Nanobody substitutions at the surface of YedF

The nanobody in this series covers a patch of strands, loops and flanking helices on YedF, a bacterial sulfurtransferase-like selenium metabolism protein. The patch mixes hydrophobic side chains with acidic and basic ones. All structures and binding effects described here are computed predictions, with no laboratory measurement behind them.

Target sequence: MDYHQQKSKKGVKMSKSMVVLFTRNGMGEGPAELQQNLAEKYLTLTLESNDLPERIVFYTEGVNLVCEGSRVLPQLKEFESRGVDLLICKTCTDTFGVTDKVRVGIIGGMPDILETLQKAEKVVSL

Starting nanobody sequence: QLQLVESGGGLVQPGGSLRLSCAASGFSFFILLMAWVRQPHGKGLEYIAQIYTYEGETYYSDSVKGRFTISRDNAKNTLYLQMNSLKPEDTAMYYCAKSTGGISLSGTYKGQGTQVTVSS

Folding the sequences together gives this model.
């Protein structure tokens, strides 16, 4: 058990194993352009804050964000360069026929995704 | 913070064997992709072996295929490289690495390395 506790001060460790989860080709539900604009803003501001998740997970339509042509590839590559794991659902990329178009991240299976989501202290689902 | 510590290097005769180890610590999740890379003195880095955590799929460069075996023990967070039939051209600093994916080395963390010298 990680005995990190919260609080109080600034010396307390918070959200050390945070995971961000993209299940859509963007952030939220709505017009595609808005979803893309929000995802771009979210990722850019997160990089600027330098309070980064340990891992970003992509499944279902979220896998499209890591593929050729995605507006957020520059931001995702920057997350990678800072050591953030990008975990991509293989079943999903196979289903959409885009496995060969993945440009960032590591393609993994549902066991990897399950363990990631179960061990996270905080999951931010977008 | 992630730490990777390589060990097991040394001086061996041509044809000999060594087993390198890499202890990994400082992370909240298992490492998805690990690799061994090497750097001969005065030369660039060469990726020589990779292993994925899912299903343990492995890849080897042509220069070591058939002679080296990468493996990992997820319970101990340790990566191994079994090196057999060593040749003088295998002389290099050997690093284990965590990769965040892709074709690029961007985001890759390496340890400080362990020296392997193959000489008669």
């Amino acid at each position: 058990m990680d005995y990190h506790q919260q609080k109080s001060k600034k010396g307390v460790k918070m959200s050390k194993s945070m995971v961000v989860l993209f299940t859509r080709n963007g952030m939220g539900e709505g017009p595609a352009e808005l979803q893309q604009n929000l995802a771009e803003k979210y990722l850019t501001l997160t990089l600027e804050s330098n309070d980064l998740p340990e891992r970003i997970v992509f499944y279902t339509e979220g896998v499209n964000l890591v593929c050729e042509g995605s507006r957020v590839l520059p931001q995702l590559k920057e997350f990678e360069s800072r050591g953030v794991d990008l975990l991509i659902c293989k079943t999903c990329t196979d289903t959409f026929g885009v496995t060969d178009k993945v440009r960032v991240g590591i393609i993994g299976g549902m066991p990897d995704i399950l363990e990631t989501l179960q061990k996270a202290e905080k999951v931010v689902s977008l | 913070q992630l730490q990777l510590v390589e060990s097991g290097g040394g001086l061996v005769q041509p044809g000999g064997s060594l087993r390198l180890s890499c202890a990994a610590s400082g992370f909240s999740f298992f490492i998805l992709l690990m690799a061994w890379v090497r750097q001969p003195h005065g030369k660039g880095l060469e990726y020589i072996a990779q292993i994925y955590t899912y299903e343990g799929e492995t890849y080897y460069s042509d220069s070591v295929k058939g002679r080296f075996t990468i493996s990992r023990d997820n319970a101990k967070n340790t990566l191994y490289l079994q090196m057999n039939s060593l040749k003088p051209e295998d002389t290099a600093m050997y690093y284990c690495a965590k990769s965040t994916g892709g074709i690029s080395l961007s985001g890759t963390y390496k340890g400080q390395g362990t020296q392997v010298t193959v000489s008669s």

Residues are numbered sequentially along each chain, without an antibody numbering scheme. Each candidate makes one substitution in the baseline, which is the best nanobody so far.

1. What is Thr53 to Ser likely to do to binding? Result: Likely enhance it. Thr53 only grazes the target's Asp112, whereas Ser53 hydrogen-bonds to it, and the binder's neighbouring Tyr54 gains contact with the target's Gly108. Serine keeps the hydroxyl but lacks threonine's methyl group, which may let it turn toward the carboxylate more easily. Ser53 joins the baseline.

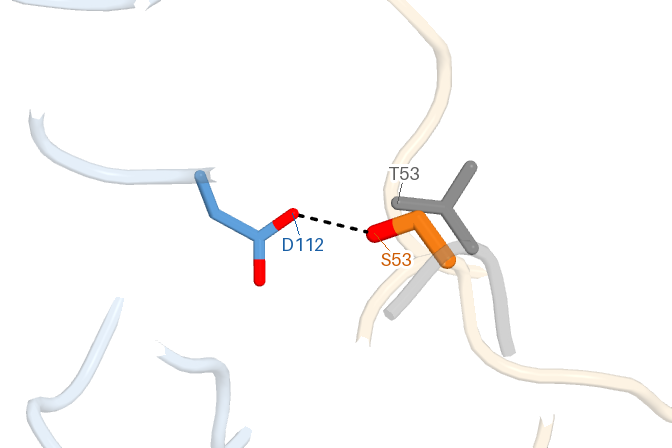
Thr53 to Ser beside the target's Asp112, with the old side chain in gray, the new one in orange and the target in blue. Dashes in these pictures mark polar contacts in a single prediction; only those that persist from model to model count as bonds in the text.

2. In which direction does Gly101 to Ala shift predicted affinity? Result: Sharply downward. Gly101 sits lightly against the target's Glu80, Gly105 and Ile106, and with alanine the nanobody has no reliable placement on YedF. Such faint contacts do not explain so large a loss. Gly101 stays.

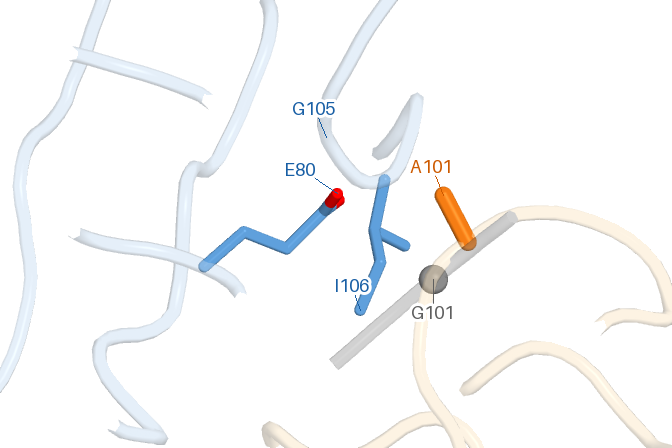
Gly101 to Ala, overlaid on the baseline pose near the target's Glu80, Gly105 and Ile106.

3. What is the verdict on Phe30 to His? Result: Predicted to be strongly detrimental. Phe30 rests against the target's Glu115, and its backbone hydrogen-bonds to the target's Arg55. Histidine offers a smaller, more polar ring, but the candidate yields no dependable complex, so the cause of the loss is unclear. The baseline is unchanged.

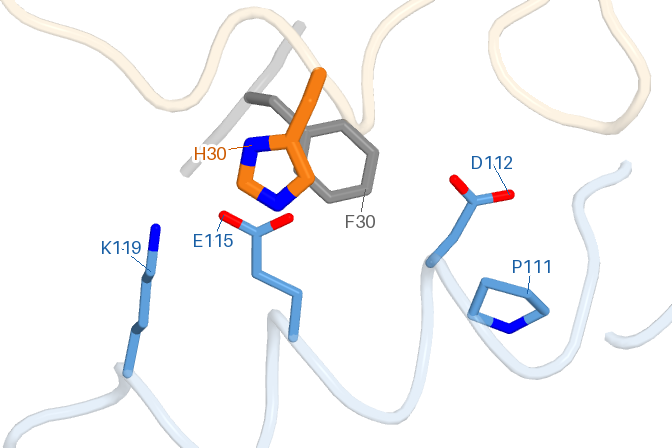
Phe30 to His, placed on the baseline pose with the target's Pro111, Asp112, Glu115 and Lys119.

4. Does the Leu32 to Pro candidate show higher predicted affinity than the baseline? Result: No, lower. Leu32 lies against the target's Arg55, Asp85, Leu87, Ile106 and Asp112, and proline loses touch with both aspartates. Its compact ring probably fills this space less well. New hydrogen bonds, from the binder's Ser28 backbone to the target's Glu54 and from the binder's Lys98 to the target's Gly83 backbone, do not make up the difference. Leu32 stays.

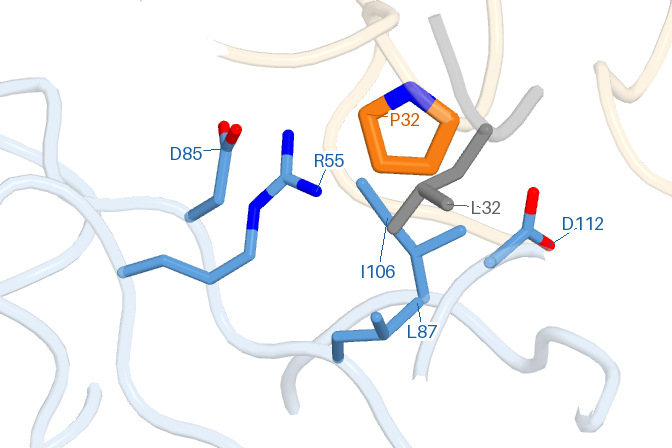
Leu32 to Pro among the target's Arg55, Asp85, Leu87, Ile106 and Asp112.

5. What is Phe30 to Ser likely to do to binding? Result: Likely diminish it greatly. A short hydroxyl side chain replaces the ring that meets the target's Glu115, and no convincing binding arrangement emerges. Serine may be too small for this spot, though the contacts cannot confirm that. The substitution is dropped.

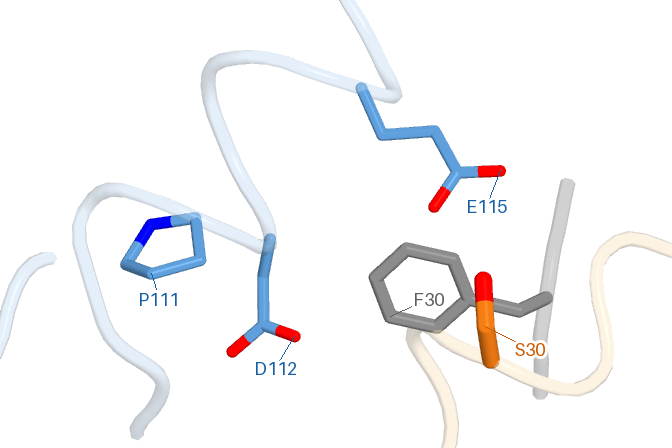
Phe30 to Ser, overlaid on the baseline pose beside the target's Pro111, Asp112 and Glu115.

6. Which way does Leu32 to Lys move affinity for the target? Result: Downward; affinity likely drops steeply. The nanobody can no longer be placed with confidence. The target's Asp85 and Asp112 might seem to invite a positive charge, but the leucine also touches the target's Leu87, Ile106 and Arg55. Lysine would plausibly bury its charge beside hydrophobic groups and another cation. Leu32 is retained.

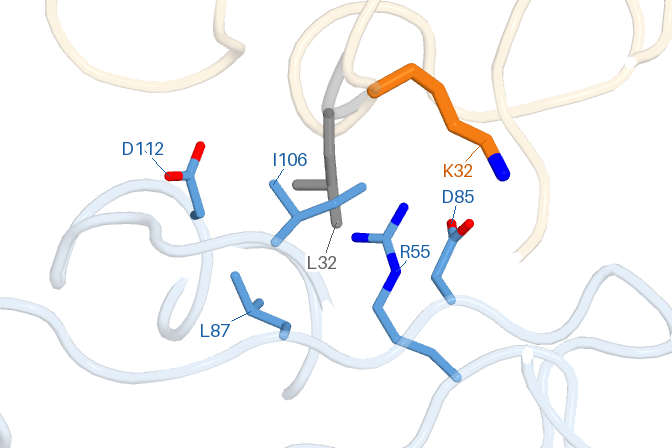
Leu32 to Lys, set on the baseline pose among the target's Arg55, Asp85, Leu87, Ile106 and Asp112.

7. What is the verdict on Leu33 to Asn? Result: Expected to be very detrimental. Leu33 makes a hydrophobic contact with the target's Ile106, and with asparagine the modelled complex becomes uncertain. A polar amide is probably a poor partner for isoleucine, whose side chain offers no hydrogen bonds in exchange for displaced water. Leu33 stays.

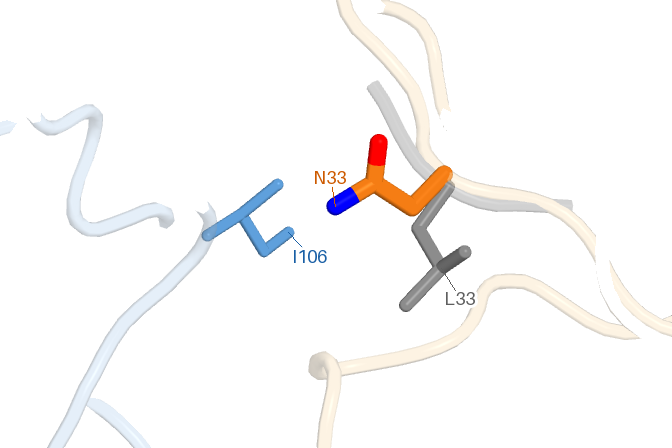
Leu33 to Asn, overlaid on the baseline pose next to the target's Ile106.

8. Is the Lys98 to Asn candidate expected to bind more tightly than the baseline? Result: No, less tightly. Lys98 forms a salt bridge with the target's Asp85, while Asn98 makes no consistent contact with YedF. Asparagine is shorter and uncharged, so the missing ion pair is the likely cause. Lys98 is kept.

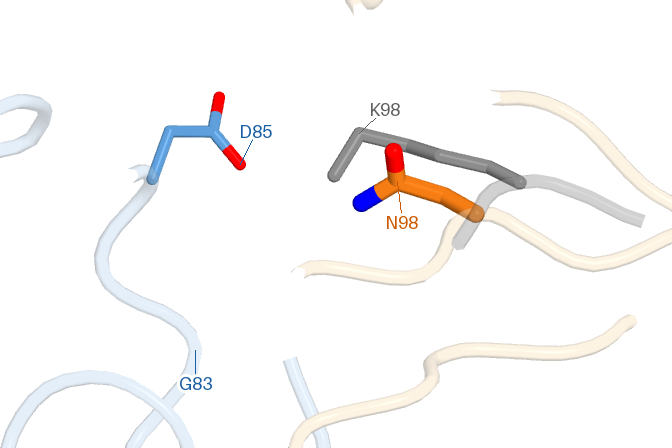
Lys98 to Asn near the target's Gly83 and Asp85.

9. What is Ser28 to Arg likely to do to binding? Result: Likely weaken it severely. Ser28 hydrogen-bonds to the target's Glu54. Arginine could in principle pair with that glutamate, yet the candidate has no trustworthy bound structure. The long cation may fit poorly or be repelled by the target's nearby Lys16 and Lys119. Ser28 stays.

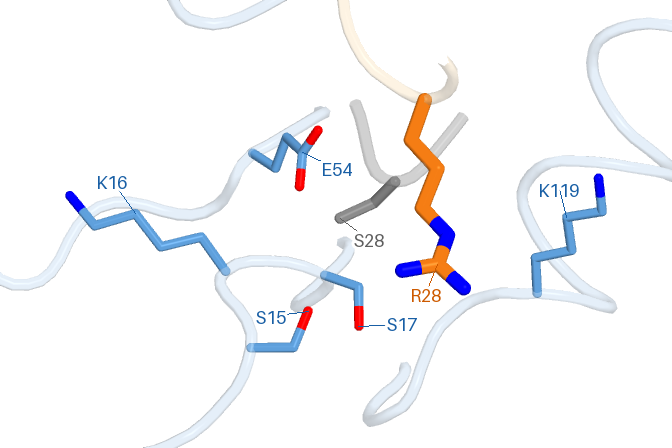
Ser28 to Arg, placed on the baseline pose with the target's Lys16, Ser17, Glu54 and Lys119.

10. In which direction does Phe30 to Asn shift affinity? Result: Upward; affinity likely rises. The backbone hydrogen bond to the target's Arg55 persists, and packing against the target's Glu115 gives way to a backbone hydrogen bond with that residue. The binder's Tyr54 also gains contact with the target's Ile107. Since histidine and serine fare badly here, polarity alone is no explanation, and asparagine may instead favor a loop shape that presents the backbone well. Asn30 joins Ser53 in the baseline.

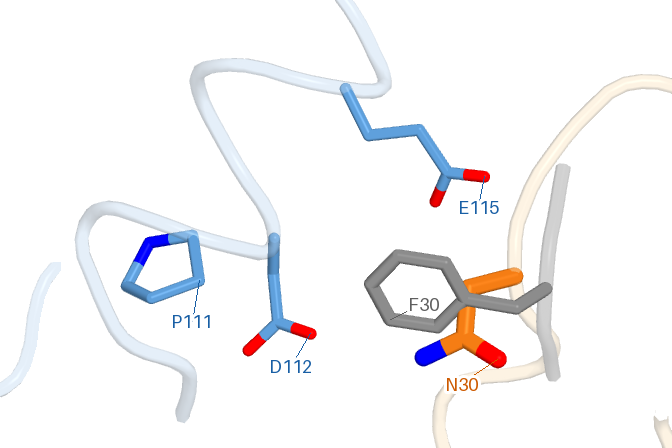
Phe30 to Asn beside the target's Pro111, Asp112 and Glu115.

11. What is the verdict on Leu32 to Val? Result: Predicted to be highly detrimental. Leucine spans the target's Leu87 and Ile106 and the charged residues around them, whereas valine leaves the binding mode unresolved. Valine is still hydrophobic, but it is shorter and branches closer to the backbone. Together with proline and lysine, it suggests that this position needs both leucine's reach and its nonpolar tip. Leu32 remains.

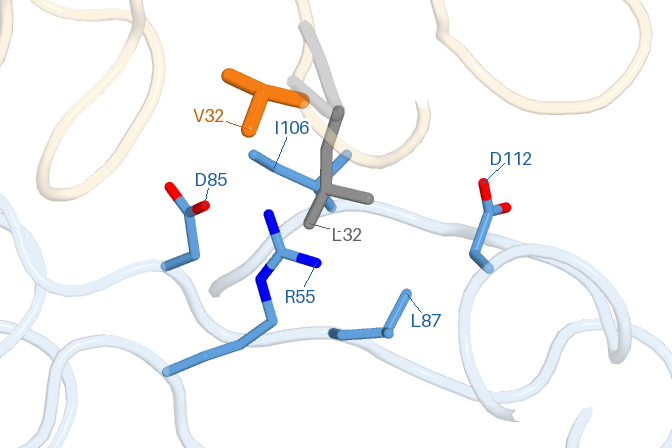
Leu32 to Val, overlaid on the baseline pose among the target's Arg55, Asp85, Leu87, Ile106 and Asp112.

12. Does the Tyr54 to Ser candidate improve on the baseline's predicted affinity? Result: No, it falls far below. Tyr54 lies across the target's Lys90, Ile107, Gly108 and Gly109, and serine gives no credible complex. Glycines leave backbone exposed, which a broad ring can probably cover much better than a small polar side chain. Tyr54 stays.

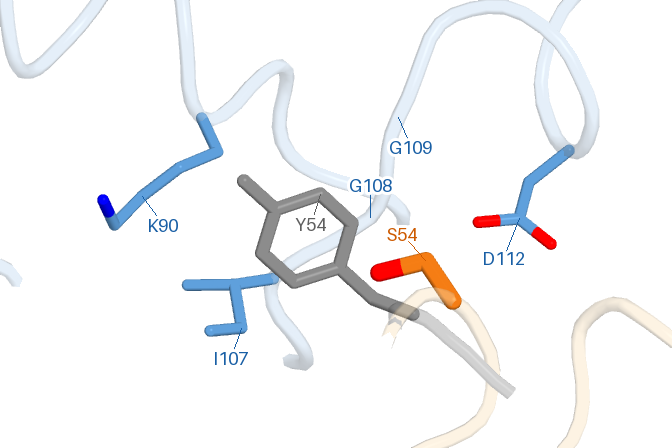
Tyr54 to Ser, set on the baseline pose with the target's Lys90, Ile107, Gly108 and Gly109.

13. What is Gly101 to Ser likely to do to binding? Result: Likely nothing. Serine, like glycine, only brushes the target's Glu80 and Ile106, although the binder's Thr100 gains packing against that glutamate. This position therefore has room for a side chain in the present baseline, and alanine's large loss in the earlier one remains unexplained. The baseline keeps Gly101.

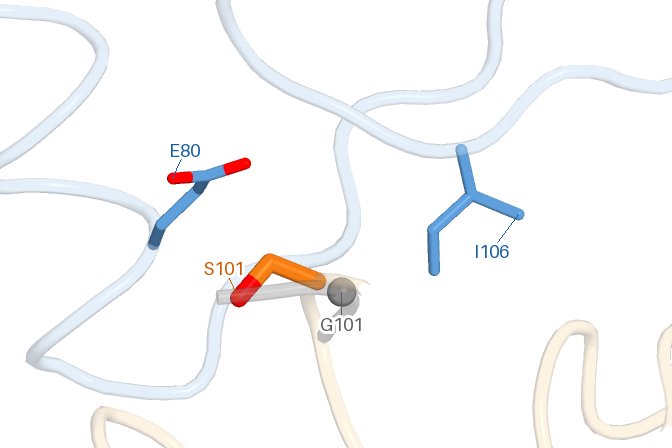
Gly101 to Ser near the target's Glu80 and Ile106.

14. Which way does Gly107 to Leu move predicted affinity? Result: Far downward. The binder's Gly107 and the target's Ser81 share a hydrogen bond between their backbones, and with leucine the nanobody's position becomes doubtful. A bulky side chain may prevent that close approach or disfavor a backbone conformation open to glycine. Gly107 is retained.

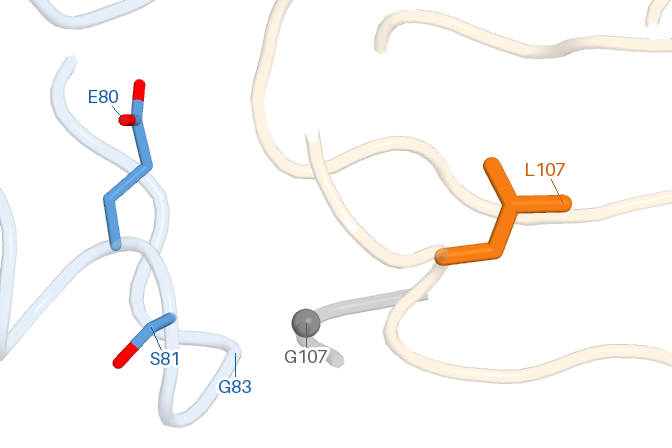
Gly107 to Leu, overlaid on the baseline pose beside the target's Glu80, Ser81 and Gly83.

15. What is the verdict on Thr100 to Gly? Result: Strongly detrimental in the prediction. Thr100 hydrogen-bonds to the backbone of the target's Glu80 and nestles against the target's Gly83. With glycine, no reliable complex is found. Removing the side chain probably forfeits both contacts and may also loosen the loop. Thr100 stays.

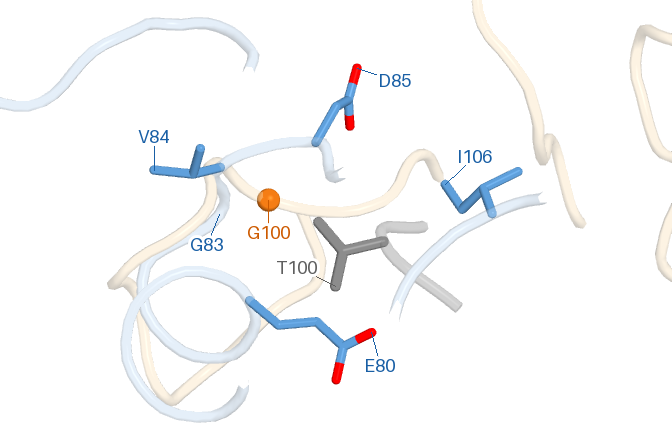
Thr100 to Gly, placed on the baseline pose with the target's Glu80, Gly83, Val84 and Asp85.

16. Does the Tyr54 to Ile candidate show enhanced predicted affinity over the baseline? Result: No, diminished. Isoleucine still meets the target's Lys90, Gly108 and Gly109 but loses the target's Ile107, while the binder's Thr100 picks up contact with the target's Val84. The loss is milder than with serine, suggesting that hydrophobic bulk does part of the ring's job. Tyr54 is kept.

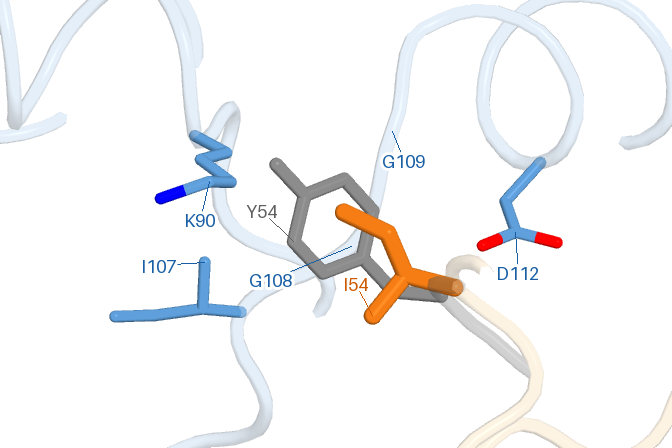
Tyr54 to Ile beside the target's Lys90, Ile107, Gly108 and Gly109.

17. What is Ser28 to Lys likely to do to binding? Result: Likely diminish it greatly. In this baseline, Ser28 hydrogen-bonds to the target's Glu54 through both backbone and side chain. Lysine, like arginine, leaves no well-defined complex, which supports the inference that a long positive side chain is ill suited to a spot bordered by basic target residues. Ser28 remains.

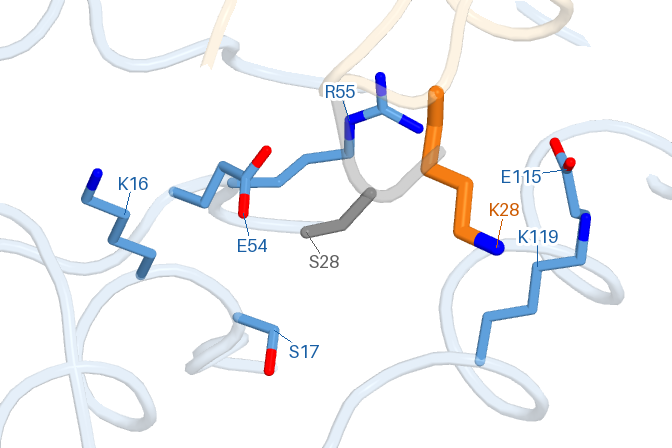
Ser28 to Lys, overlaid on the baseline pose near the target's Lys16, Glu54, Arg55 and Lys119.

The best design overall is candidate 10, which carries Thr53 to Ser and Phe30 to Asn. It ranks far above the starting nanobody in predicted binding, and its interface is modelled with confidence.

Final nanobody sequence: QLQLVESGGGLVQPGGSLRLSCAASGFSFNILLMAWVRQPHGKGLEYIAQIYSYEGETYYSDSVKGRFTISRDNAKNTLYLQMNSLKPEDTAMYYCAKSTGGISLSGTYKGQGTQVTVSS

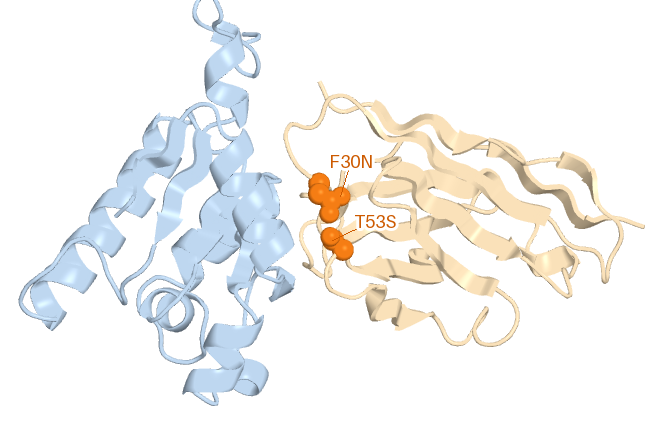
The whole final complex, with YedF in pale blue, the nanobody in pale orange and its substituted side chains, Asn30 and Ser53, as orange spheres.

Against this surface, the predictions favor well-fitted hydrophobic side chains supported by specific polar contacts. Leucine is preferred at binder positions 32 and 33, where both residues join the binder's Tyr52 on the target's Ile106, and Leu32 also reaches the target's Leu87. At binder position 54, tyrosine's broad ring best suits the target's Lys90 and Ile107 through Gly109. The binder's Phe29 sits among the target's Val19, Thr116, Ala120 and their neighbours, though no candidate tests it or Tyr52.

For polar contacts, the predictions favor serine at binder positions 28 and 53, facing the target's Glu54 and Asp112 respectively, and lysine at 98, facing the target's Asp85. Asparagine is the best residue tried at binder position 30, where the backbone bonds to the target's Arg55 and Glu115. The binder's Thr100 and Gly107 engage the target's backbone at Glu80 and Ser81.

On the binder, the predictions argue against long cations at 28, histidine or serine at 30, shorter or charged residues at 32, asparagine at 33 or 98, smaller side chains at 54, glycine at 100, alanine at 101 and bulk at 107. A nearby acidic residue on YedF is not enough reason to add a positive charge, because the side chain must also suit the space and its other neighbours.